# Mutations in a nanobody designed against an HMA domain-containing protein

The target is the HMA domain-containing protein of *Phytohabitans suffuscus*.

Target sequence: MPAAFSLTVAGMTTAFTAMDVVSIVENLPGVHRAQASVPAGRVVVDADPAGIDPHTLAAVLTTAGYPSLLEQP

Starting nanobody, numbered sequentially: QVQLQESGGGLVQPGGSLRLSCAASGSTSSIIAIGWYRQVPGKERELVATILKDGDTFFADSARGRFTISRGNAKNTVYLQMNNLKPEDTAVYYCWSFAYRYKPSLTWGQGTQVTVSS

The two are predicted to dock like this:
């Protein structure tokens, strides 16, 4: 079953950085798609709940240079 | 650009242990996460464990407490130690790596069979 996760993402301030963030997230296993909002500094991720740990999403983005935190529902 | 070679699968009795290895080669300096998925025939792949380049680890609930994930001395080999194996752990185990420098890259291994039966 798909699930949606939201992350607060720092450094995603332009269309280019938003595309980069989306590309990073969508290339992780278990992720179906991601939608970024530059004004909100937020990424919403549609993924299999058994396919990716949400804290892994935040940690990968942080390691890639976009400090990120998993948002509470 | 990254190649993955899995090994260590096999047949084991319930309660036994196996250690899977995933050796990465090629452009490995950009790898930021390595992990394991497994697939039972007829089901979707599911997460088992992930290790990040900084050493942080994450586990699926089914693996927590029984499996560990670690990096070898050379840092290009990742091990999944599986203890107290149960028949429901029977699956093909796939190593994967996620690399990022200028663009993201996901690589999968070919899979290694783990069979747990008496």
């Amino acid at each position: 079953m798909p699930a949606a996760f939201s992350l607060t993402v720092a450094g995603m301030t332009t269309a280019f950085t938003a595309m980069d963030v989306v590309s990073i997230v969508e290339n992780l296993p278990g992720v179906h798609r991601a939608q970024a909002s530059v004004p909100a500094g937020r990424v919403v991720v549609d993924a299999d709940p058994a396919g990716i740990d949400p804290h892994t999403l935040a940690a990968v983005l942080t390691t890639a240079g976009y400090p990120s935190l998993l948002e509470q529902p | 650009q990254v190649q993955l070679q899995e090994s260590g699968g096999g047949l084991v009795q319930p309660g036994g242990s196996l250690r899977l290895s995933c050796a990465a080669s090629g452009s490995t300096s950009s790898i930021i996460a390595i992990g394991w998925y497994r697939q039972v025939p007829g089901k979707e792949r599911e997460l088992v464990a992930t290790i990040l380049k900084d050493g942080d680890t994450f586990f699926a609930d089914s693996a927590r407490g029984r499996f560990t994930i670690s990096r070898g001395n050379a840092k290009n080999t990742v091990y999944l130690q599986m203890n107290n194996l149960k028949p429901e752990d029977t699956a093909v185990y796939y190593c994967w790596s996620f690399a990022y420098r200028y663009k993201p890259s996901l690589t999968w291994g070919q899979g290694t069979q783990v069979t747990v039966s008496s």

All structures and binding effects here are model predictions, and experiments might show something different.

## 1. L52I, Y100K

The L52I, Y100K variant is assessed first, and its predicted binding is stronger than that of the starting nanobody. In CDR3, Y100 hydrogen-bonds to target D20 and rests against target I24 and A64. K100 gives up the alanine contact but forms a salt bridge with D20, while its aliphatic stem still meets I24. In CDR2, either residue at position 52 touches target A59. Charge pairing is a plausible source of the gain, although the mutations are not separated. Both are carried forward in the current lead.

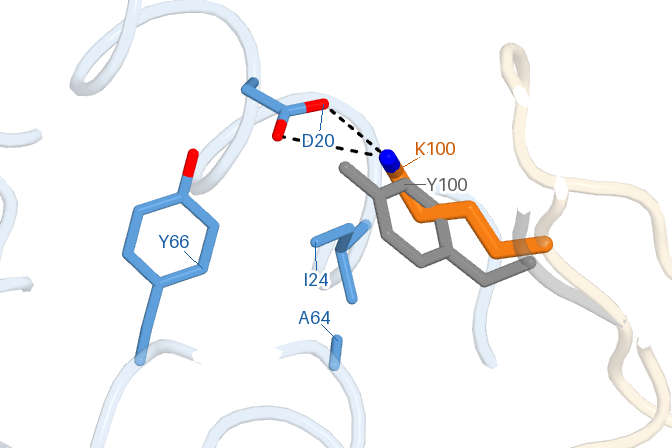
Y100K, with the old side chain in gray, the new one in orange, and target D20, I24, A64 and Y66 in blue. The close-ups each come from a single predicted structure, whose polar contacts are dashed; the text follows the consensus of the predictions, so the two can differ.

## 2. I52V, F58W, P104S, L106V

On this prediction, I52V, F58W, P104S and L106V would make binding much weaker. In the lead's CDR2, I52 meets target A59, and F58 lies across the helical target residues H55, T56 and A59. In CDR3, P104 sits against target S23, I24 and N27, and L106 against target P29. The variant cannot be placed reliably, so its new contacts are unknown.

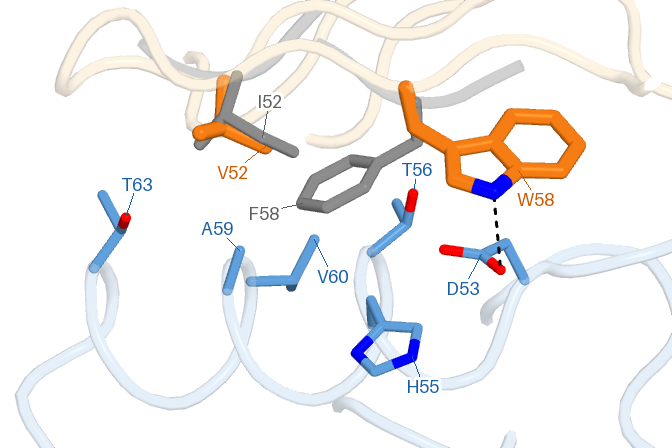
F58W and I52V near target H55, T56, A59 and T63.

## 3. F58L, Y102H

The modeled complex suggests that F58L with Y102H, versus the current lead, greatly loosens binding. L58 still touches target H55 and T56 but no longer reaches A59. In CDR3, H102 loses the marginal contact that Y102 makes with target D20. A ring at position 58 may span the helix better than leucine, though either mutation could contribute.

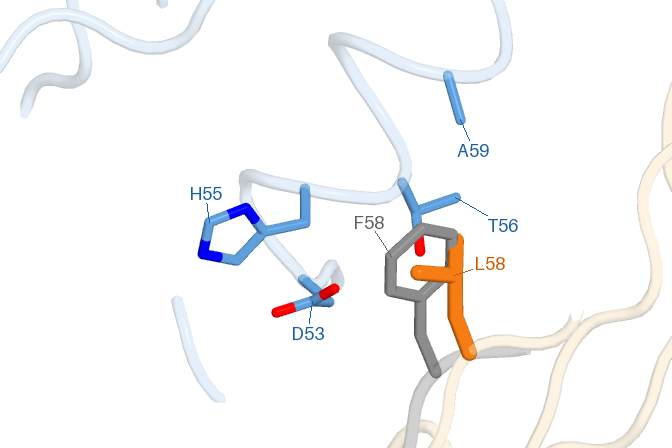
F58L beside target D53, H55, T56 and A59.

## 4. I32F, K53L

For the I32F, K53L variant, computed binding is far weaker than that of the current lead. In the lead, CDR1 residue I32 fits against target V60, T63 and A64, and CDR2 residue K53 also leans on T63. A rigid phenyl ring may be too bulky here, but no dependable complex emerges to show it.

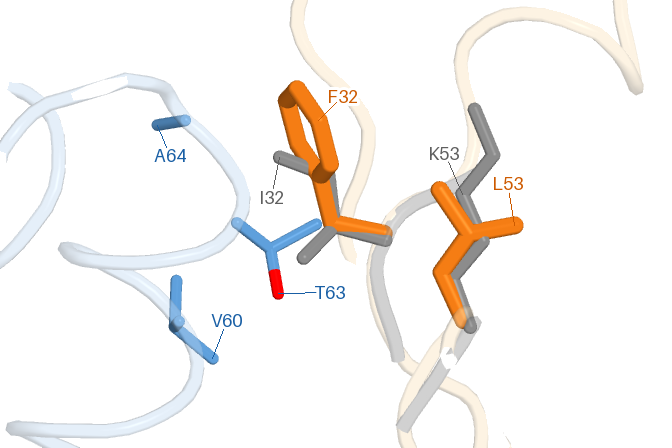
I32F and K53L with target V60, T63 and A64.

## 5. I32V, T50L

I32V and T50L together are predicted to make binding much weaker. Valine shortens the side chain facing target V60, T63 and A64, while leucine replaces a small polar CDR2 residue that only grazes target T56. The binding geometry is uncertain, leaving lost packing at 32 and crowding at 50 both possible.

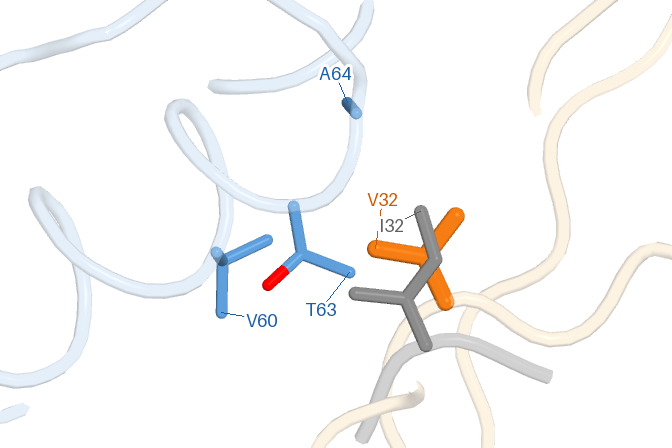
I32V facing target V60, T63 and A64.

## 6. I32F, I52L, P104G, L106P

Modeling suggests that I32F, I52L, P104G and L106P sharply loosen binding relative to the current lead. The first two reshape side chains lying along the target helix from A59 to A64. The others alter the CDR3 backbone beside target N27 and P29, since glycine adds freedom and proline restricts it. The loop may be distorted, but the model settles on no clear arrangement.

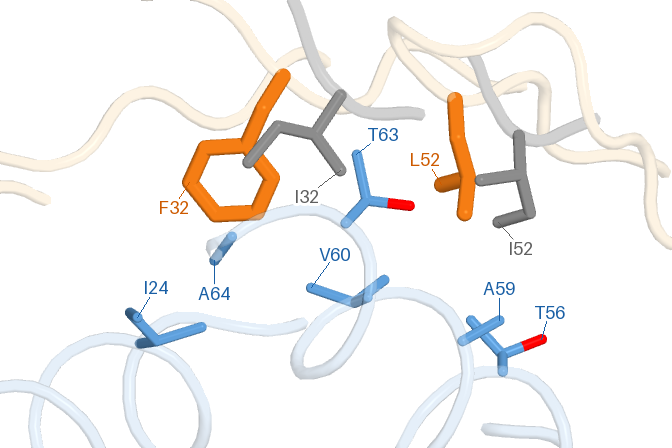
I32F and I52L near target A59, V60, T63 and A64.

## 7. K53N, P104R

Here the K53N, P104R variant is assessed, and its expected binding is much weaker than the current lead's. Asparagine shortens the side chain that reaches target T63. Arginine puts a long, charged group where the compact proline ring meets target S23, I24 and N27. Without a trustworthy placement, the cause stays unresolved.

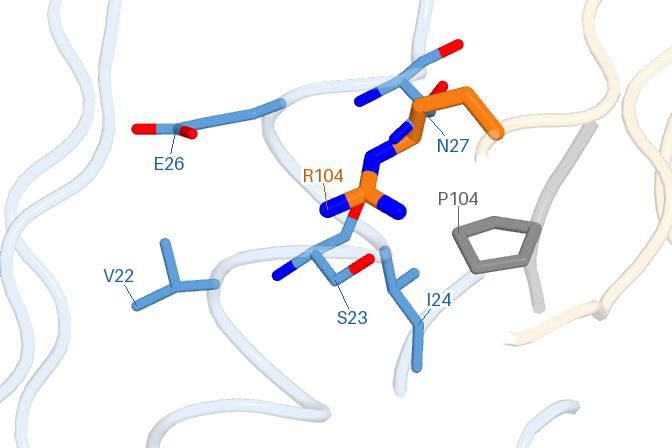
P104R, overlaid on the lead's pose, with target S23, I24, E26 and N27.

## 8. F98V, K100Y

On this prediction, F98V and K100Y would make binding far weaker. CDR3 residue F98 spans target I24, N27, L28 and V60, whereas V98 reaches only V60. Y100 abandons the D20 salt bridge and lies against target T63 and A64. Nearby contacts shift too: binder I52 moves from target A59 to H55, and binder K53 leaves T63. The result fits a useful charge pair at 100, though reduced packing at 98 may matter as much.

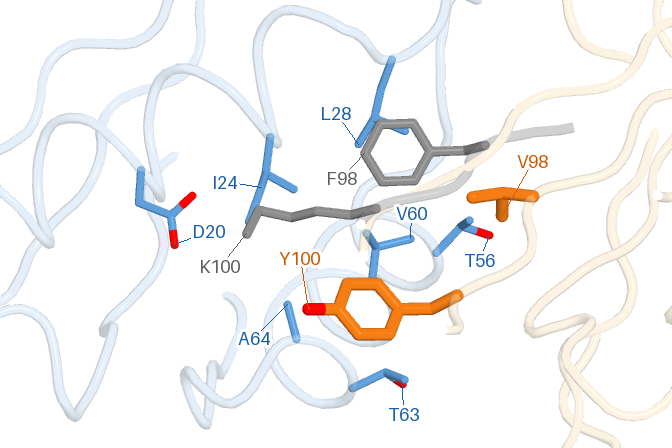
F98V and K100Y among target D20, I24, L28, V60, T63 and A64.

## 9. I32K, L106I

The model suggests that I32K with L106I, versus the current lead, greatly loosens binding. Lysine brings a charge to the largely nonpolar patch of target V60, T63 and A64, and isoleucine moves the branch point of the side chain on target P29. Burying an unpaired charge could be costly, but the variant's contacts cannot be established.

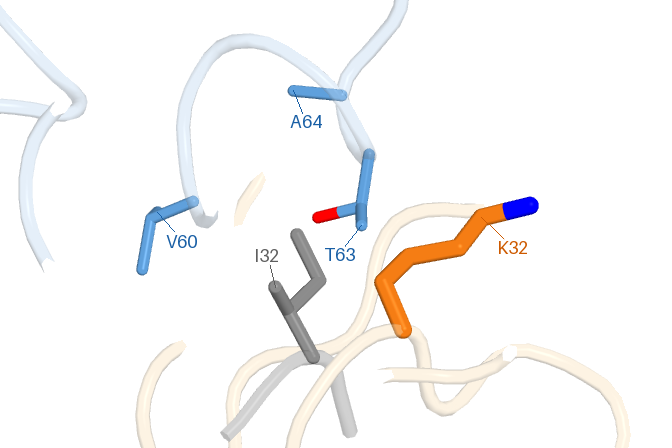
I32K beside target V60, T63 and A64.

## 10. F58Y, F98L, A99S, S105E

For the F58Y, F98L, A99S, S105E variant, predicted binding is stronger than that of the current lead. Y58 keeps the ring contacts with target H55, T56 and A59. L98 retains target N27 and L28 but releases I24 and V60. Also in CDR3, position 99 still makes no lasting contact, and E105 now just brushes target N27.

New packing appears elsewhere: binder T50 on target T56, binder I52 on target T63, and binder W96 on target L28. The surfaces may settle together more closely, but no single mutation can be credited. All four are carried forward with L52I and Y100K as the current lead.

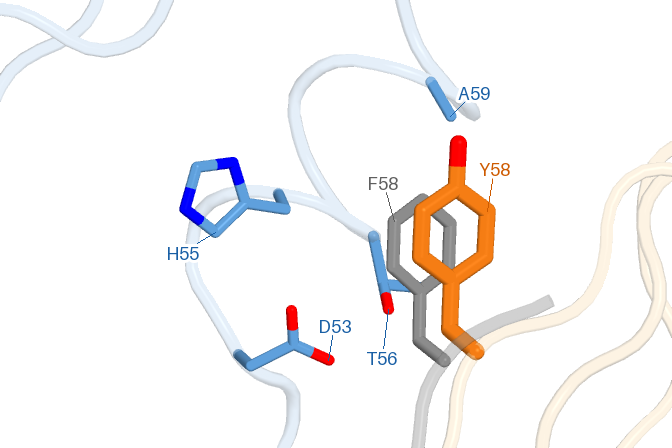
F58Y with target D53, H55, T56 and A59.

## 11. T50Q, P104D

T50Q and P104D would, by this prediction, make binding much weaker. T50 now rests on target T56, where glutamine may be too long. Aspartate removes proline's backbone constraint and brings a charge toward the nonpolar target I24. Both explanations are tentative because the variant has no well-defined position on the target.

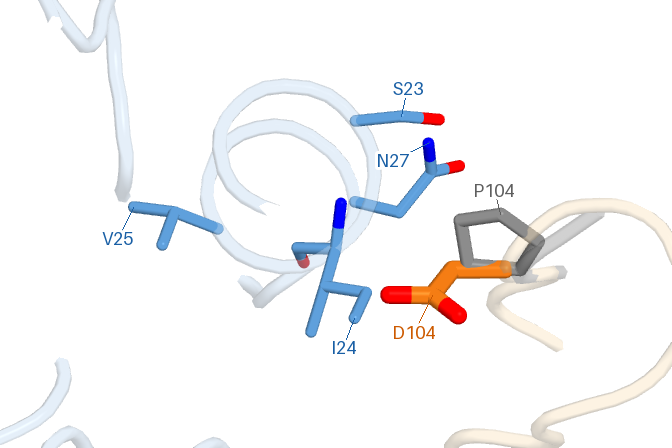
P104D, superimposed on the lead's pose, near target S23, I24 and N27.

## 12. I32R, L106F

Modeling indicates that I32R with L106F loosens binding greatly compared with the current lead. There, I32 contacts target V60 and T63, and L106 contacts target N27 and P29. Both replacements are larger, and arginine is also charged. These sites may prefer medium-sized aliphatic groups, although no reliable structure confirms this.

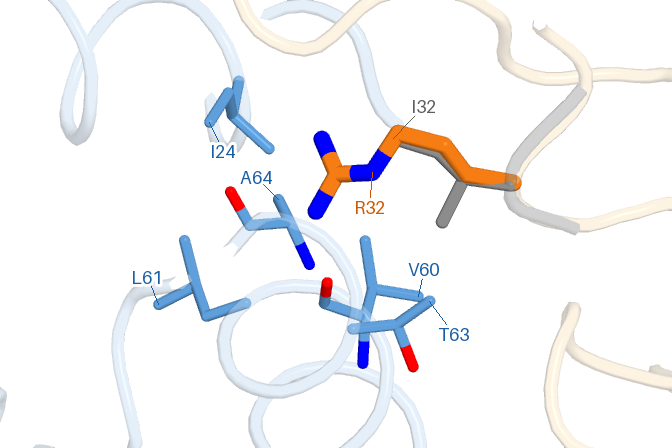
I32R, overlaid on the lead's pose, with target V60, L61, T63 and A64.

## 13. Y58K, P104S

The Y58K, P104S variant has computed binding far weaker than that of the current lead. Lysine removes the flat ring covering target H55, T56 and A59, while serine offers less nonpolar surface to target I24. Packing plausibly suffers in both loops, but the new contacts are undetermined.

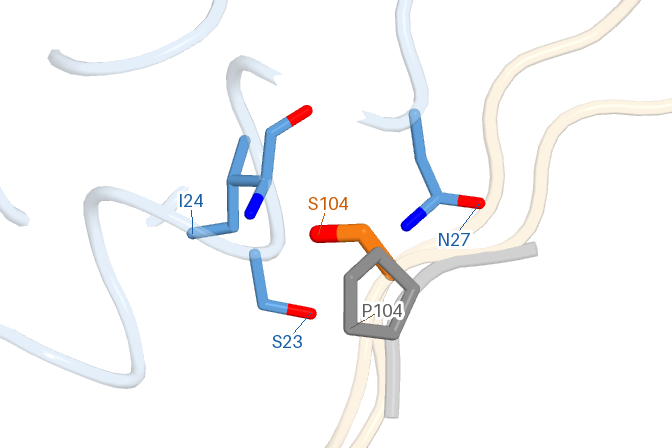
P104S, placed in the lead's pose, beside target S23, I24 and N27.

## 14. I52L, Y58F, L98I, E105G

On this prediction, I52L, Y58F, L98I and E105G would make binding much weaker. Positions 52 and 58, both on target A59, return to their starting residues. Isoleucine alters the branching against target N27 and L28, and glycine removes a side chain that skims N27. The changes are mostly conservative, yet no convincing complex forms, and the lead's contacts do not explain so large an effect.

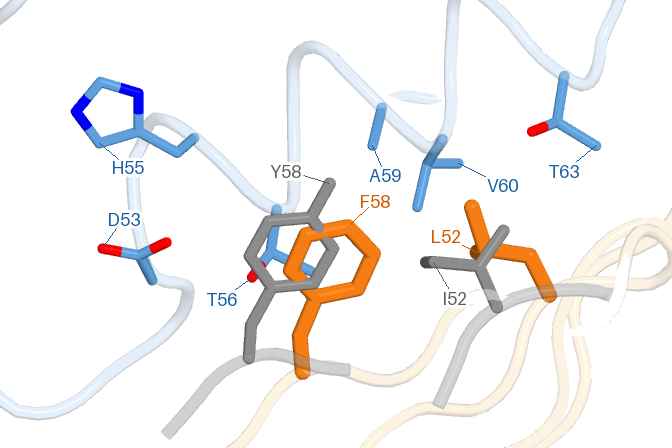
Y58F and I52L near target H55, T56, A59 and T63.

## 15. I32S, Y102L

The model suggests that I32S with Y102L, versus the current lead, sharply loosens binding. Serine removes most of the hydrocarbon that meets target V60 and T63, and leucine replaces a tyrosine at the fringe of target D20. Lost packing at 32 is a reasonable inference, but the variant's placement is too uncertain to check it.

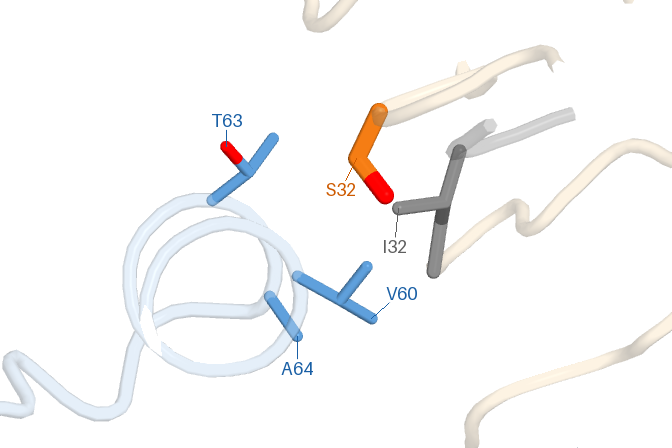
I32S facing target V60, T63 and A64.

## 16. K53E, P104Y

With K53E and P104Y, expected binding is far weaker than that of the current lead. Glutamate reverses the charge beside target T63, and tyrosine puts a large ring where proline fits against target S23, I24 and N27. Crowding or a changed loop shape could be responsible, though the model yields no firm geometry.

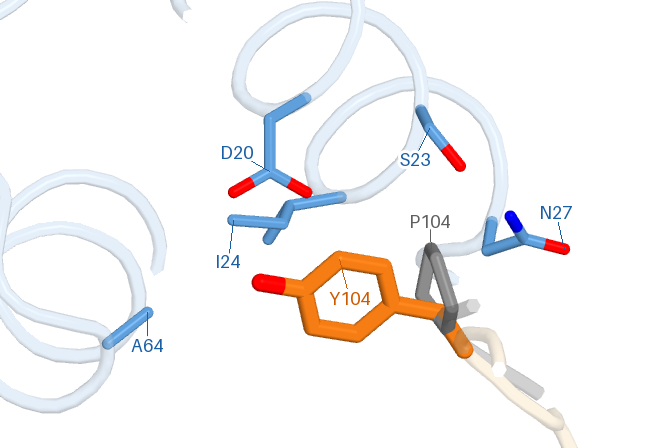
P104Y with target D20, S23, I24 and N27.

## 17. I52M, Y58W, K100R, L106F

I52M, Y58W, K100R and L106F are predicted to make binding much weaker. They introduce longer or bulkier side chains at the CDR2 contacts around target A59 and the CDR3 contacts with target D20 and P29. Arginine preserves the positive charge, but the complex is too poorly defined to show whether the salt bridge survives.

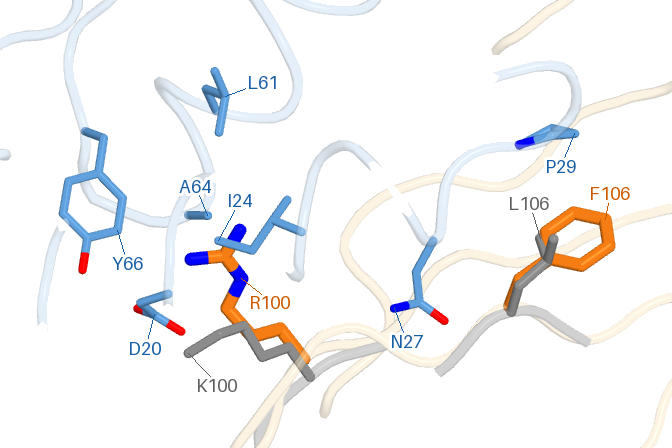
K100R and L106F, overlaid on the lead's pose, with target D20, I24, N27 and P29.

## 18. Y58F, Y102S, P104L, L106I

The modeled complex suggests that Y58F, Y102S, P104L and L106I, versus the current lead, greatly loosen binding. F58 loses target H55, and S102 makes no stable contact. L104 leaves target S23 and N27 and gains a backbone hydrogen bond to target D20, while I106 moves from target P29 toward I24 and L28.

Binder R45, L47 and L98 gain packing. However, framework residue Y37 loses its hydrogen bond to the backbone of target P29, and binder I32 and I52 lose target V60 and A59, respectively. The new contacts apparently do not compensate for those displaced.

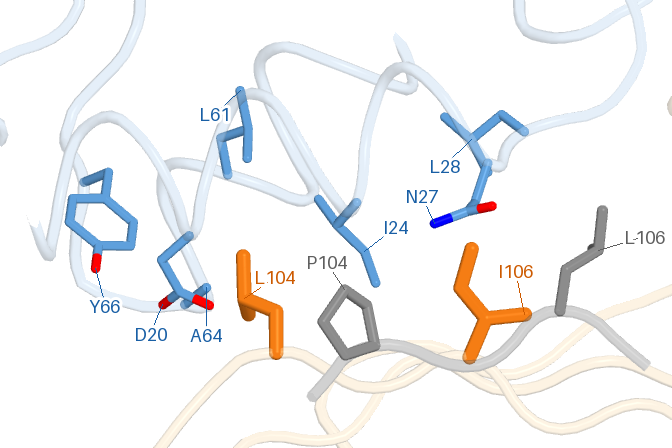
P104L and L106I among target D20, I24, N27 and L28.

## Final design and what the target favors

Variant 10 is the best design overall, carrying L52I, F58Y, F98L, A99S, Y100K and S105E. Its predicted binding is far stronger than that of the starting nanobody, and its interface is modeled with moderate confidence.

Final sequence: QVQLQESGGGLVQPGGSLRLSCAASGSTSSIIAIGWYRQVPGKERELVATIIKDGDTYFADSARGRFTISRGNAKNTVYLQMNNLKPEDTAVYYCWSLSKRYKPELTWGQGTQVTVSS

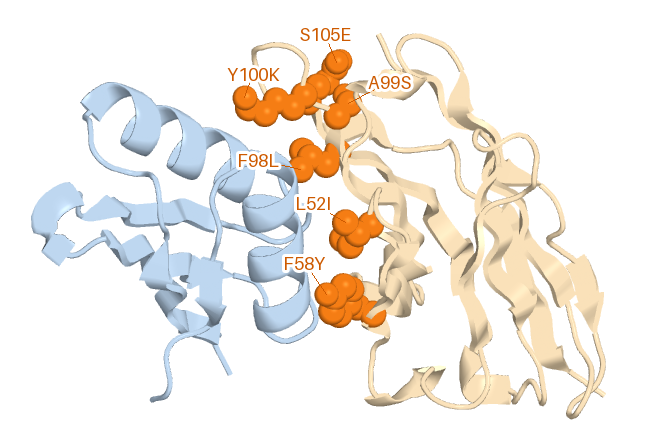
The final complex, with the target in pale blue, the binder in pale orange, and side chains that differ from the start as orange spheres.

The predictions favor close, mostly nonpolar packing on two target helices and an adjoining loop. Along the helix bearing target H55 to T63, they favor isoleucine at binder positions 32 and 52 and a single aromatic ring at 58, tyrosine in the best design, supported by T50 and K53. On the other helix, they favor lysine at 100 to pair with target D20, leucine at 98 beside target N27 and L28, and a compact proline at 104. Binder W96, L106 and W108 surround target P29 in the loop, while binder Y37 and L47 hydrogen-bond to the target backbone at P29 and A50.

The predictions disfavor variants that resize I32 or make it polar or charged, replace P104 or L106, put a β-branched residue at 98, or place leucine, lysine or tryptophan at 58. Because every variant combines mutations, these preferences are inferred from combinations, and none is established for a single substitution.